# Fitting a helical minibinder to a bacterial carrier domain

Target, a bacterial carrier domain-containing protein: MTEVSNWLLSWFEQRGPVPGTTLEEKLQINYFESGLIDSMGVIELIAGVEDHFDIRFTERHFQERRFSFIGGLSEIIIQILQGEEGTNGVE

Starting binder, 69 residues: QEDEEEEKRFLRAFKRAFYLLQDEDADKEEMKEAFEQAEEFLRHFETNGNDEVFRIFKLLIRALKFRLQ

The two are predicted to dock like this:
Amino acid sequence: MTEVSNWLLSWFEQRGPVPGTTLEEKLQINYFESGLIDSMGVIELIAGVEDHFDIRFTERHFQERRFSFIGGLSEIIIQILQGEEGTNGVE
Amino acid sequence: QEDEEEEKRFLRAFKRAFYLLQDEDADKEEMKEAFEQAEEFLRHFETNGNDEVFRIFKLLIRALKFRLQ
């Protein structure tokens, strides 16, 4: 559990109730297939994450199945942040 | 307005592309159709659209292109 997953859950809860009784259940939600948000919502989510965390998703991130899960997306965000902090150079 | 109707079509193309990218077993013919449709919308809509929406949509198009190889 991280600051990233809490921010994401907050983002979704602003738009509607997130199903589940535990954090783990909520992190396993596929926010797109469950209908939690629509395509406009996905665009807003991507833009909001990039703006809030000061990151940029690449096309490879969109190909990862976990991108559509709240928990999986948080993992991708963390990995991007750690890459920026873990390396001083772009490779 | 008519720009809003085109935006809705654009968002449906976005939805299709995003859905197909999440499907490991997506049919390549369907992905090719989604790619071609998305590229056509990008060319027509880019001059009048939201920069952030276009940037994100371009990433999806690149992902589709990568999957099609």
């Amino acid at each position: 559990m991280t600051e990233v997953s809490n921010w994401l859950l907050s983002w979704f809860e602003q738009r509607g109730p997130v199903p589940g009784t535990t954090l783990e259940e909520k992190l396993q939600i596929n926010y797109f297939e469950s209908g939690l948000i629509d395509s406009m919502g996905v665009i807003e989510l991507i833009a909001g994450v990039e703006d809030h965390f000061d990151i940029r998703f690449t096309e490879r991130h969109f190909q990862e199945r976990r991108f559509s899960f709240i928990g999986g997306l948080s993992e991708i965000i963390i990995q991007i942040l750690q890459g920026e902090e873990g390396t001083n150079g772009v490779e | 307005q008519e720009d809003e109707e085109e935006e809705k079509r654009f968002l449906r193309a976005f939805k299709r592309a995003f859905y197909l990218l999440q499907d490991e077993d997506a049919d390549k013919e369907e992905m090719k159709e989604a790619f071609e449709q998305a590229e056509e919308f990008l060319r027509h809509f880019e001059t009048n659209g939201n920069d952030e929406v276009f940037r994100i949509f371009k990433l999806l198009i690149r992902a589709l292109k990568f999957r099609l190889q």

The target's largely helical site offered a hydrophobic patch (Phe32, Met40, Val42, Ile43, Ile46, Phe62) alongside polar Ser39, Glu50, Glu59 and Gln63. The binder met it with helix 1 (including positions 11–22) and helix 3 (including 52–67).

All structures and outcomes here were computed, and none rests on a binding measurement. Each candidate was compared with its parent sequence, the best design up to that point.

## 1. Leu11Ile and Leu21Trp

Leu11 touched target Met40 and made a backbone hydrogen bond with Ser39; Leu21 grazed target Phe62 and Gln63. The predicted outcome for engagement was a loss. Trp21 reached target Phe32, but the binder shifted and the Ser39 bond disappeared, perhaps to accommodate the bulky indole.

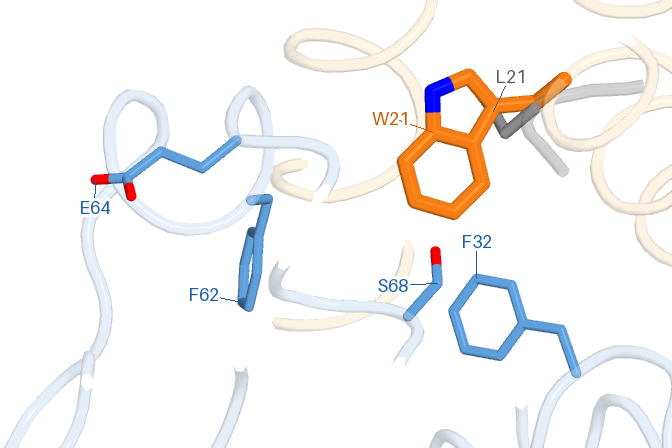
Leu21Trp near target Phe32 and Phe62, with the old binder laid onto the new pose (old side chain gray, new orange, target blue). In every panel, a dashed line is a polar contact in that particular model; the discussion ignores those that don't recur across predictions.

## 2. Phe18Leu and Arg67Lys

Phe18 lay against target Phe32, Val42 and Phe67; Arg67 brushed target Gln63. Versus the parent sequence, this candidate was predicted to bind worse. It could not be placed reliably, leaving the cause unclear.

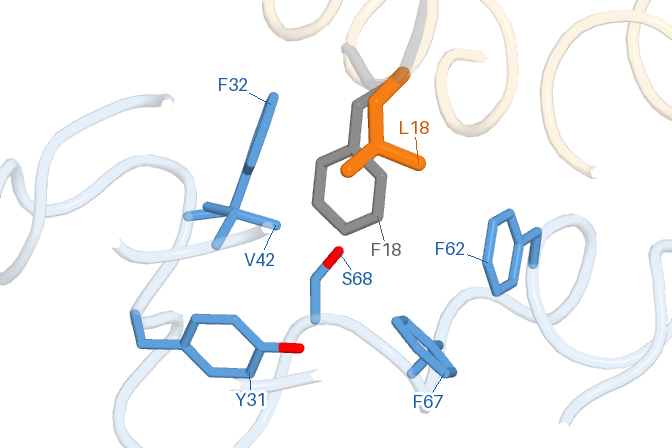
Phe18Leu among target Phe32, Val42 and Phe67.

## 3. Leu59Arg and Leu60Phe

Both leucines touched target Phe62, and Leu59 also met Thr58. In this variant, the modelled interaction was weakened. Arg59 bonded to target Glu50 and the Phe57 backbone, close to positively charged Arg56, while Phe60 added target Ile46. Binder Arg55 lost its salt bridge and Ile56 its Phe62 contact, possibly offsetting those gains.

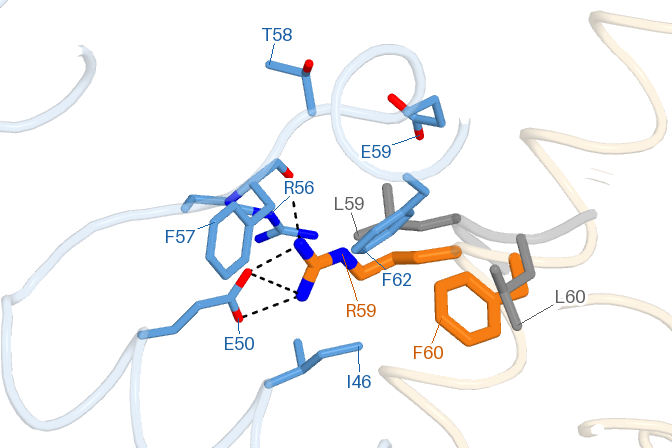
Leu59Arg and Leu60Phe beside target Ile46, Glu50 and Phe62.

## 4. Phe18Trp, Leu59Val, Ala63Leu and Arg67Glu

Phe18 and Leu59 rested on the hydrophobic patch, Ala63 met target Glu59 and Gln63, and Arg67 skimmed the latter. Predicted engagement faded sharply. No dependable arrangement emerged; crowding at positions 18 and 63 was one possible cause.

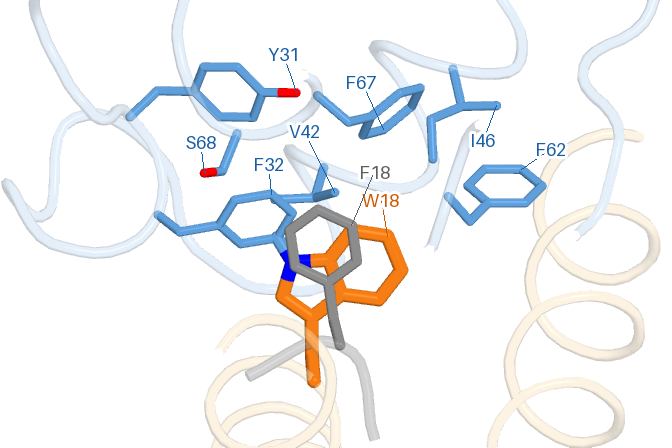
Phe18Trp among target Phe32, Val42 and Phe62.

## 5. Leu11Tyr and Arg55Asn

Leu11 contacted target Ser39 and Met40, and Arg55 paired with target Glu50. Owing to these mutations, the modelled complex weakened greatly. Its geometry was uncertain, although neutral asparagine could not have kept the salt bridge.

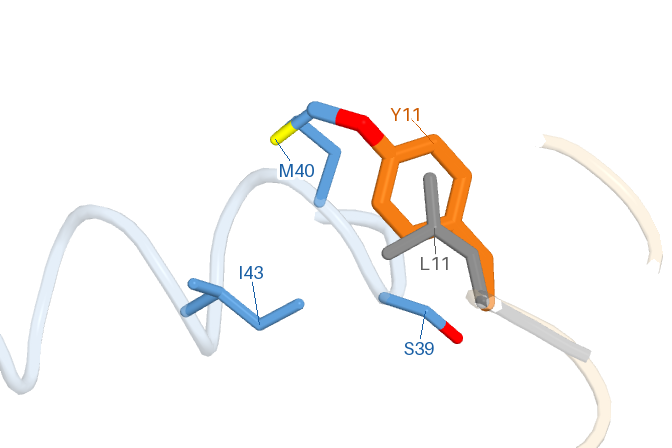
Leu11Tyr beside target Ser39, Met40 and Ile43.

## 6. Phe14Ile, Phe18Arg, Tyr19Phe and Arg55Lys

Phe14 covered target Val42 and Ile43, Phe18 and Tyr19 shared target Phe32, and Arg55 bridged to Glu50. The mutant was expected to bind far less avidly than the parent sequence. No placement was convincing, plausibly because Arg18 brought charge to a hydrophobic surface.

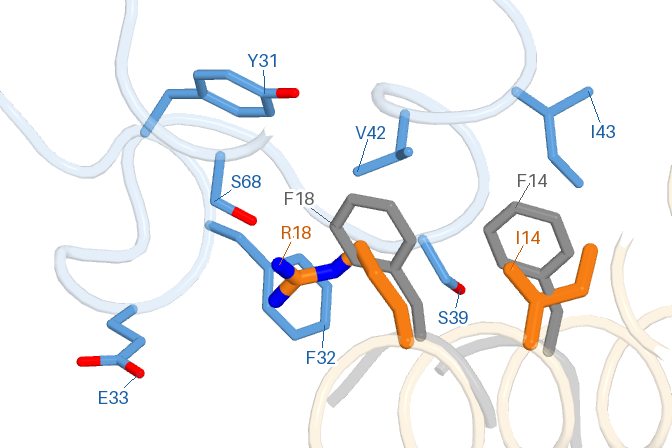
Phe18Arg and Phe14Ile, laid onto the earlier pose, near target Phe32, Val42 and Ile43.

## 7. Tyr19Thr, Gln22Trp, Val53Phe and Phe66Gln

Tyr19, Val53 and Phe66 touched target Phe32, Ile43 and Gln63, respectively; Gln22 hydrogen-bonded to target Ser68 and the Phe62 backbone. The predicted outcome was an improvement, and this candidate became the parent sequence.

Trp22 kept the backbone bond while covering target Phe32, Phe67 and Ser68, as suits an indole, which combines a hydrogen-bond donor with a broad nonpolar face. Phe53 added target Met40, Gln66 bonded to target Glu59 and Gln63, and binder Arg62 formed a salt bridge with Glu59. Both packing and polar pairing may have contributed.

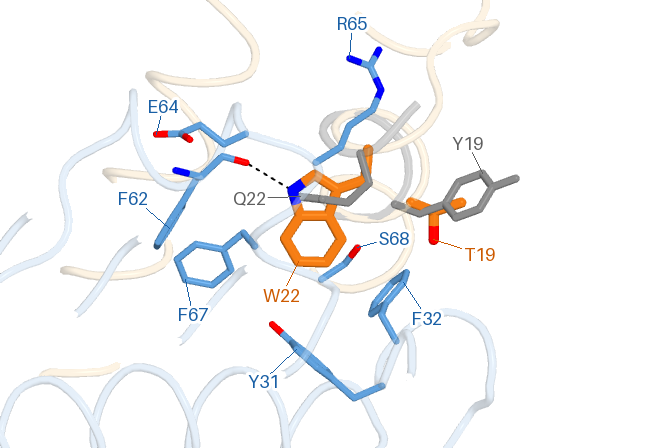
Gln22Trp and Tyr19Thr near target Phe32, Phe62, Phe67 and Ser68.

## 8. Trp22Leu and Ile56Tyr

Trp22 held the contacts just described; Ile56 touched target Ile46, Ala47 and Phe62. This candidate was predicted to bind about as well as the parent sequence, which was retained. Leu22 kept the packing without the backbone bond, and a hydrogen bond from Tyr56 to target Glu50 may have compensated.

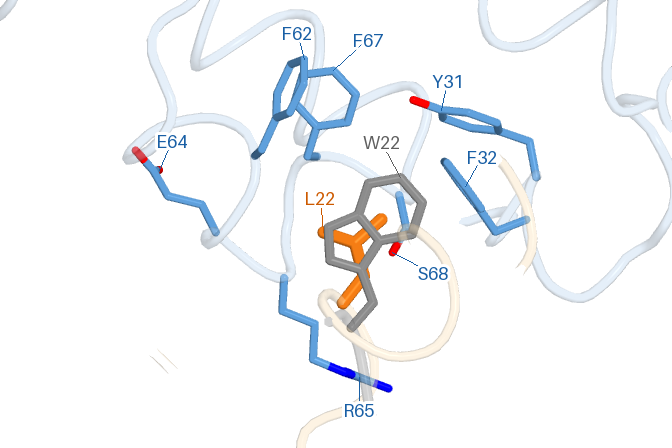
Trp22Leu beside target Phe32, Phe62 and Phe67.

## 9. Asp23Glu and Arg67Tyr

Loop residue Asp23 had no lasting target contact, whereas Arg67 now bonded to the backbone of target Gln63. The computed interaction was weakened. Glu23 stayed unengaged and Tyr67 only grazed Gln63, suggesting that the lost bond mattered.

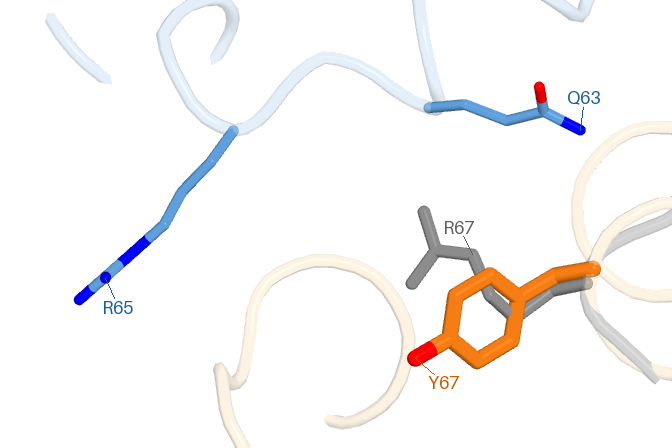
Arg67Tyr near target Gln63 and Arg65.

## 10. Lys15Pro, Phe18Val, Arg55Ile and Gln66Glu

Lys15 and Phe18 shared target Phe32, Arg55 paired with target Glu50, and Gln66 bonded to target Glu59 and Gln63. Predicted engagement fell steeply. Ile55 lost the salt bridge, Glu66 faced the like charge of Glu59, and Val18 gave up target Val42 and Phe62. Proline probably also strained helix 1.

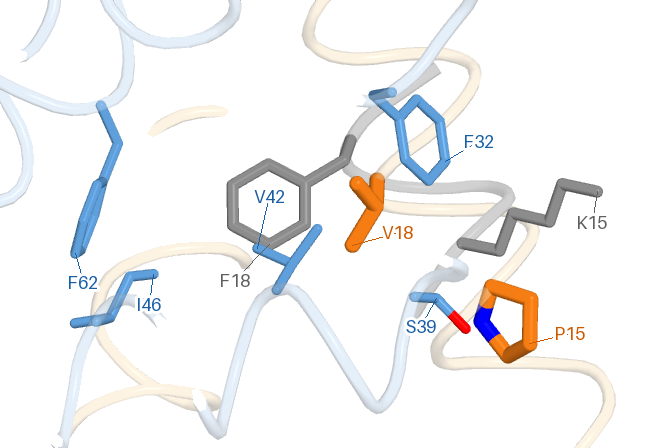
Phe18Val and Lys15Pro near target Phe32, Ser39 and Val42.

## 11. Lys15Thr, Thr19Ile, Phe54Ile and Arg62Leu

Lys15 and Thr19 touched target Phe32, Phe54 lacked a stable target partner, and Arg62 paired with target Glu59. With these mutations, the modelled complex held about as before, and none was kept. Leu62 still touched Glu59, and a hydrogen bond from Thr15 to target Ser39 perhaps balanced the missing salt bridge.

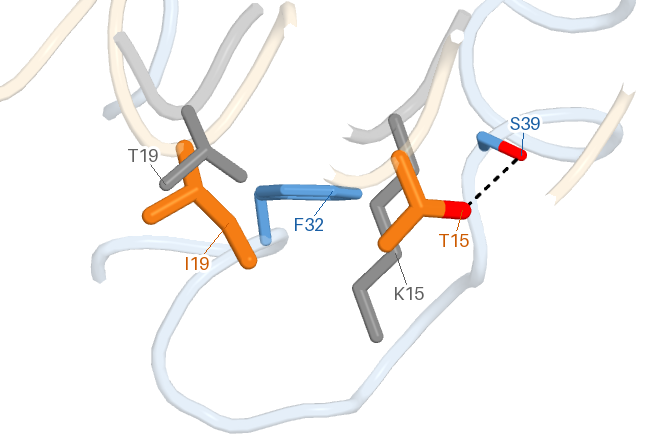
Lys15Thr and Thr19Ile beside target Phe32 and Ser39.

## 12. Phe18Leu and Leu59Arg

Phe18 contacted target Phe32, Val42 and Phe62; Leu59 met target Thr58 and Phe62. The mutant was expected to bind more avidly, and it became the parent sequence.

Leu18 settled against target Phe32, Ser39 and Val42. Arg59 took over the Glu50 salt bridge from binder Arg55 and bonded to the target's Phe57 backbone, despite nearby target Arg56. Both mutations had appeared in losing candidates (2 and 3), so context evidently mattered. Binder Trp22, now also reaching Val42, may have made the smaller Leu18 acceptable.

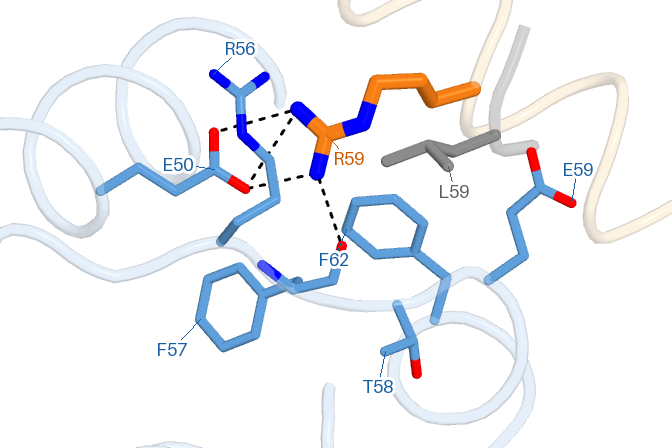
Leu59Arg among target Glu50, Arg56, Phe57 and Phe62.

## 13. Phe14Leu and Phe57Met

Phe14 lay against target Ser39 and Ile43, and binder Phe57 skimmed Ile43. Predicted engagement remained roughly steady, and the parent sequence stood. Leu14 kept only Ser39 while Met57 took up Ile43, apparently an even exchange.

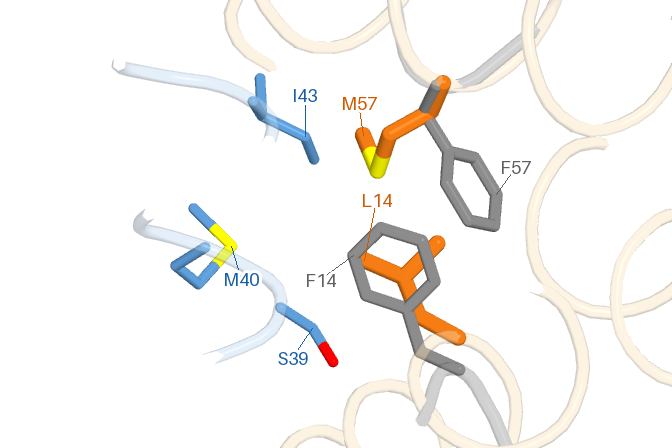
Phe14Leu and Phe57Met near target Ser39, Met40 and Ile43.

## 14. Leu18Tyr and Arg59Tyr

Leu18 touched target Phe32, Ser39 and Val42; Arg59 bonded to target Glu50 and Phe57. Owing to the two tyrosines, the modelled complex weakened greatly. No trustworthy structure resulted, but removing the charge that paired with Glu50 was a plausible contributor.

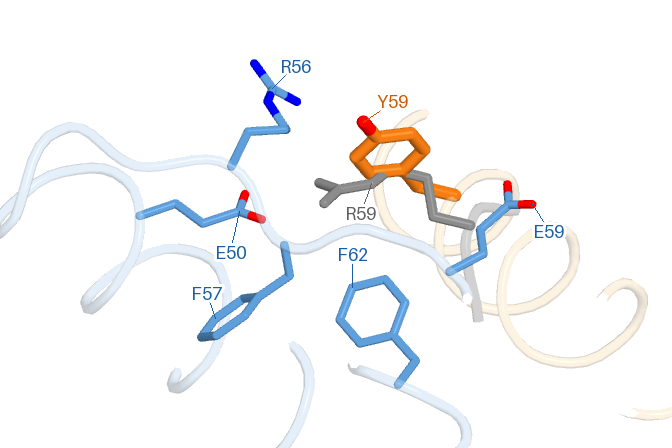
Arg59Tyr, laid onto the earlier pose, near target Glu50, Phe57 and Phe62.

## 15. Phe14Ser and Arg67Lys

Phe14 rested on target Ser39 and Ile43, and Arg67 on target Gln63. The predicted outcome was a gain, and both mutations were carried forward. Ser14 hydrogen-bonded to Ser39, while Lys67 preserved the Gln63 contact. A small hydroxyl partner may have suited Ser39 better than a ring, though neither mutation was tested alone.

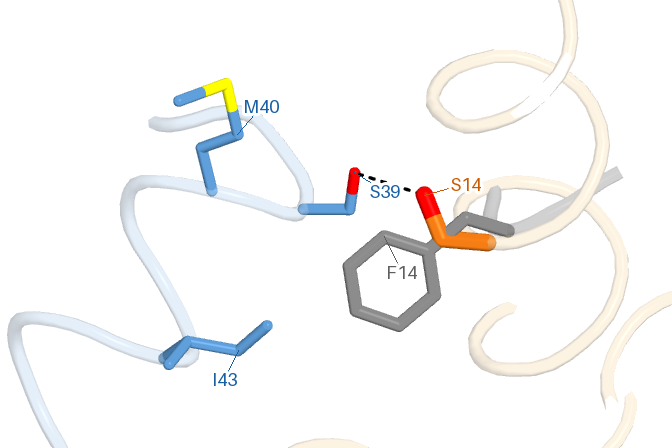
Phe14Ser beside target Ser39, Met40 and Ile43.

## 16. Leu21Gly and Arg59Tyr

Leu21 touched target Phe62 and Gln63; Arg59 still held target Glu50 and Phe57. Versus the parent sequence, this candidate was predicted to bind far worse. Gly21 lost contact, and Tyr59 touched target Phe62 but made neither polar bond. These losses probably combined with glycine's tendency to loosen helices.

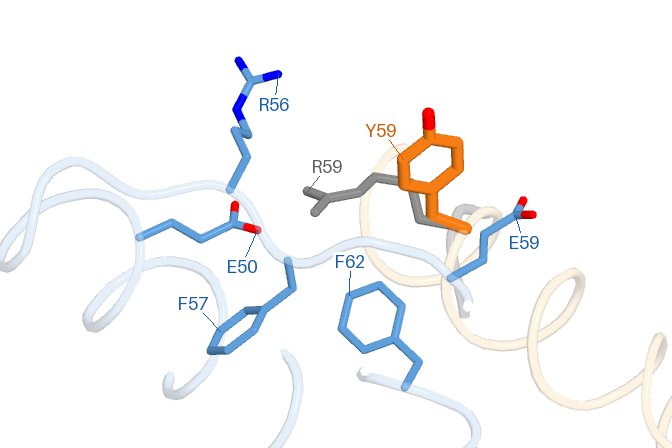
Arg59Tyr among target Glu50, Phe57 and Phe62.

## 17. Lys15Thr, Asp25Asn, Asp27Glu and Phe53Ala

Lys15 grazed target Phe32 and Ser39, both loop aspartates were unengaged, and Phe53 covered target Met40 and Ile43. The computed interaction was essentially preserved, and the parent sequence was kept. Ala53 only brushed Ile43, suggesting that the ring was dispensable here.

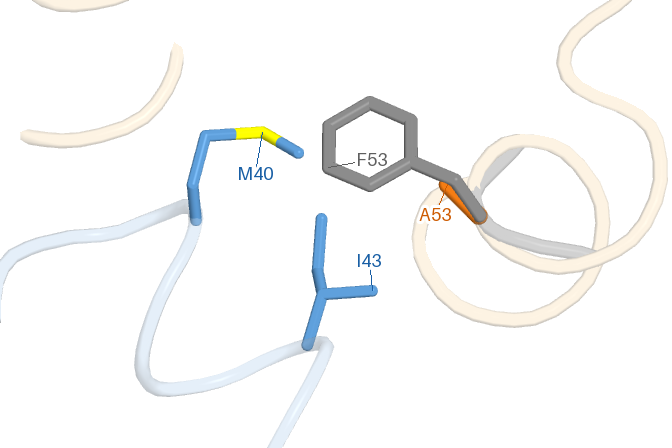
Phe53Ala near target Met40 and Ile43.

## What the target favored

Candidate 15 was the best overall and was predicted to bind far better than the start. It carried Phe14Ser, Phe18Leu, Tyr19Thr, Gln22Trp, Val53Phe, Leu59Arg, Phe66Gln and Arg67Lys.

Final binder: QEDEEEEKRFLRASKRALTLLWDEDADKEEMKEAFEQAEEFLRHFETNGNDEFFRIFKRLIRALKQKLQ

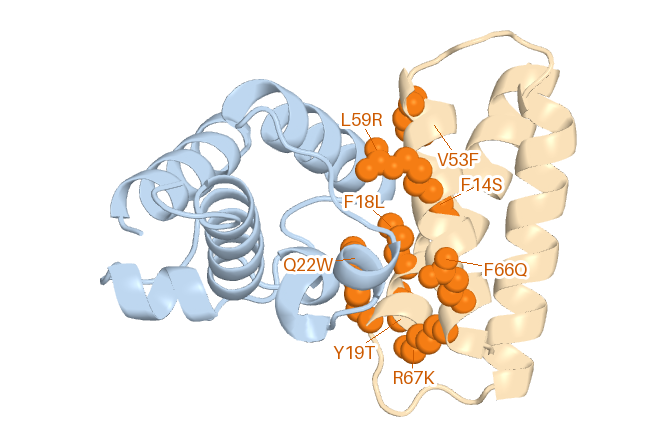
The final complex, with the target pale blue, the binder pale orange and side chains that differ from the start as orange spheres.

On helix 1, the predictions favored hydrophobic Leu18, Leu21 and Trp22 over target Phe32, Val42 and Phe62, with Leu11 against target Met40 and a small polar Ser14 facing target Ser39. On helix 3, they favored nonpolar Ile56 and Leu60 over target Ile46, Arg59 between target Glu50 and the Phe57 backbone, and neutral Gln66 bonding to target Glu59 and Gln63, beside a basic residue at 67. Binder positions 15 and 53 appeared more tolerant.

Because mutations always came in groups, these preferences remained inferences. The predictions disfavored candidates with arginine, tryptophan or tyrosine at 18, tyrosine at 59, an acid facing target Glu59, or proline or glycine within helix 1.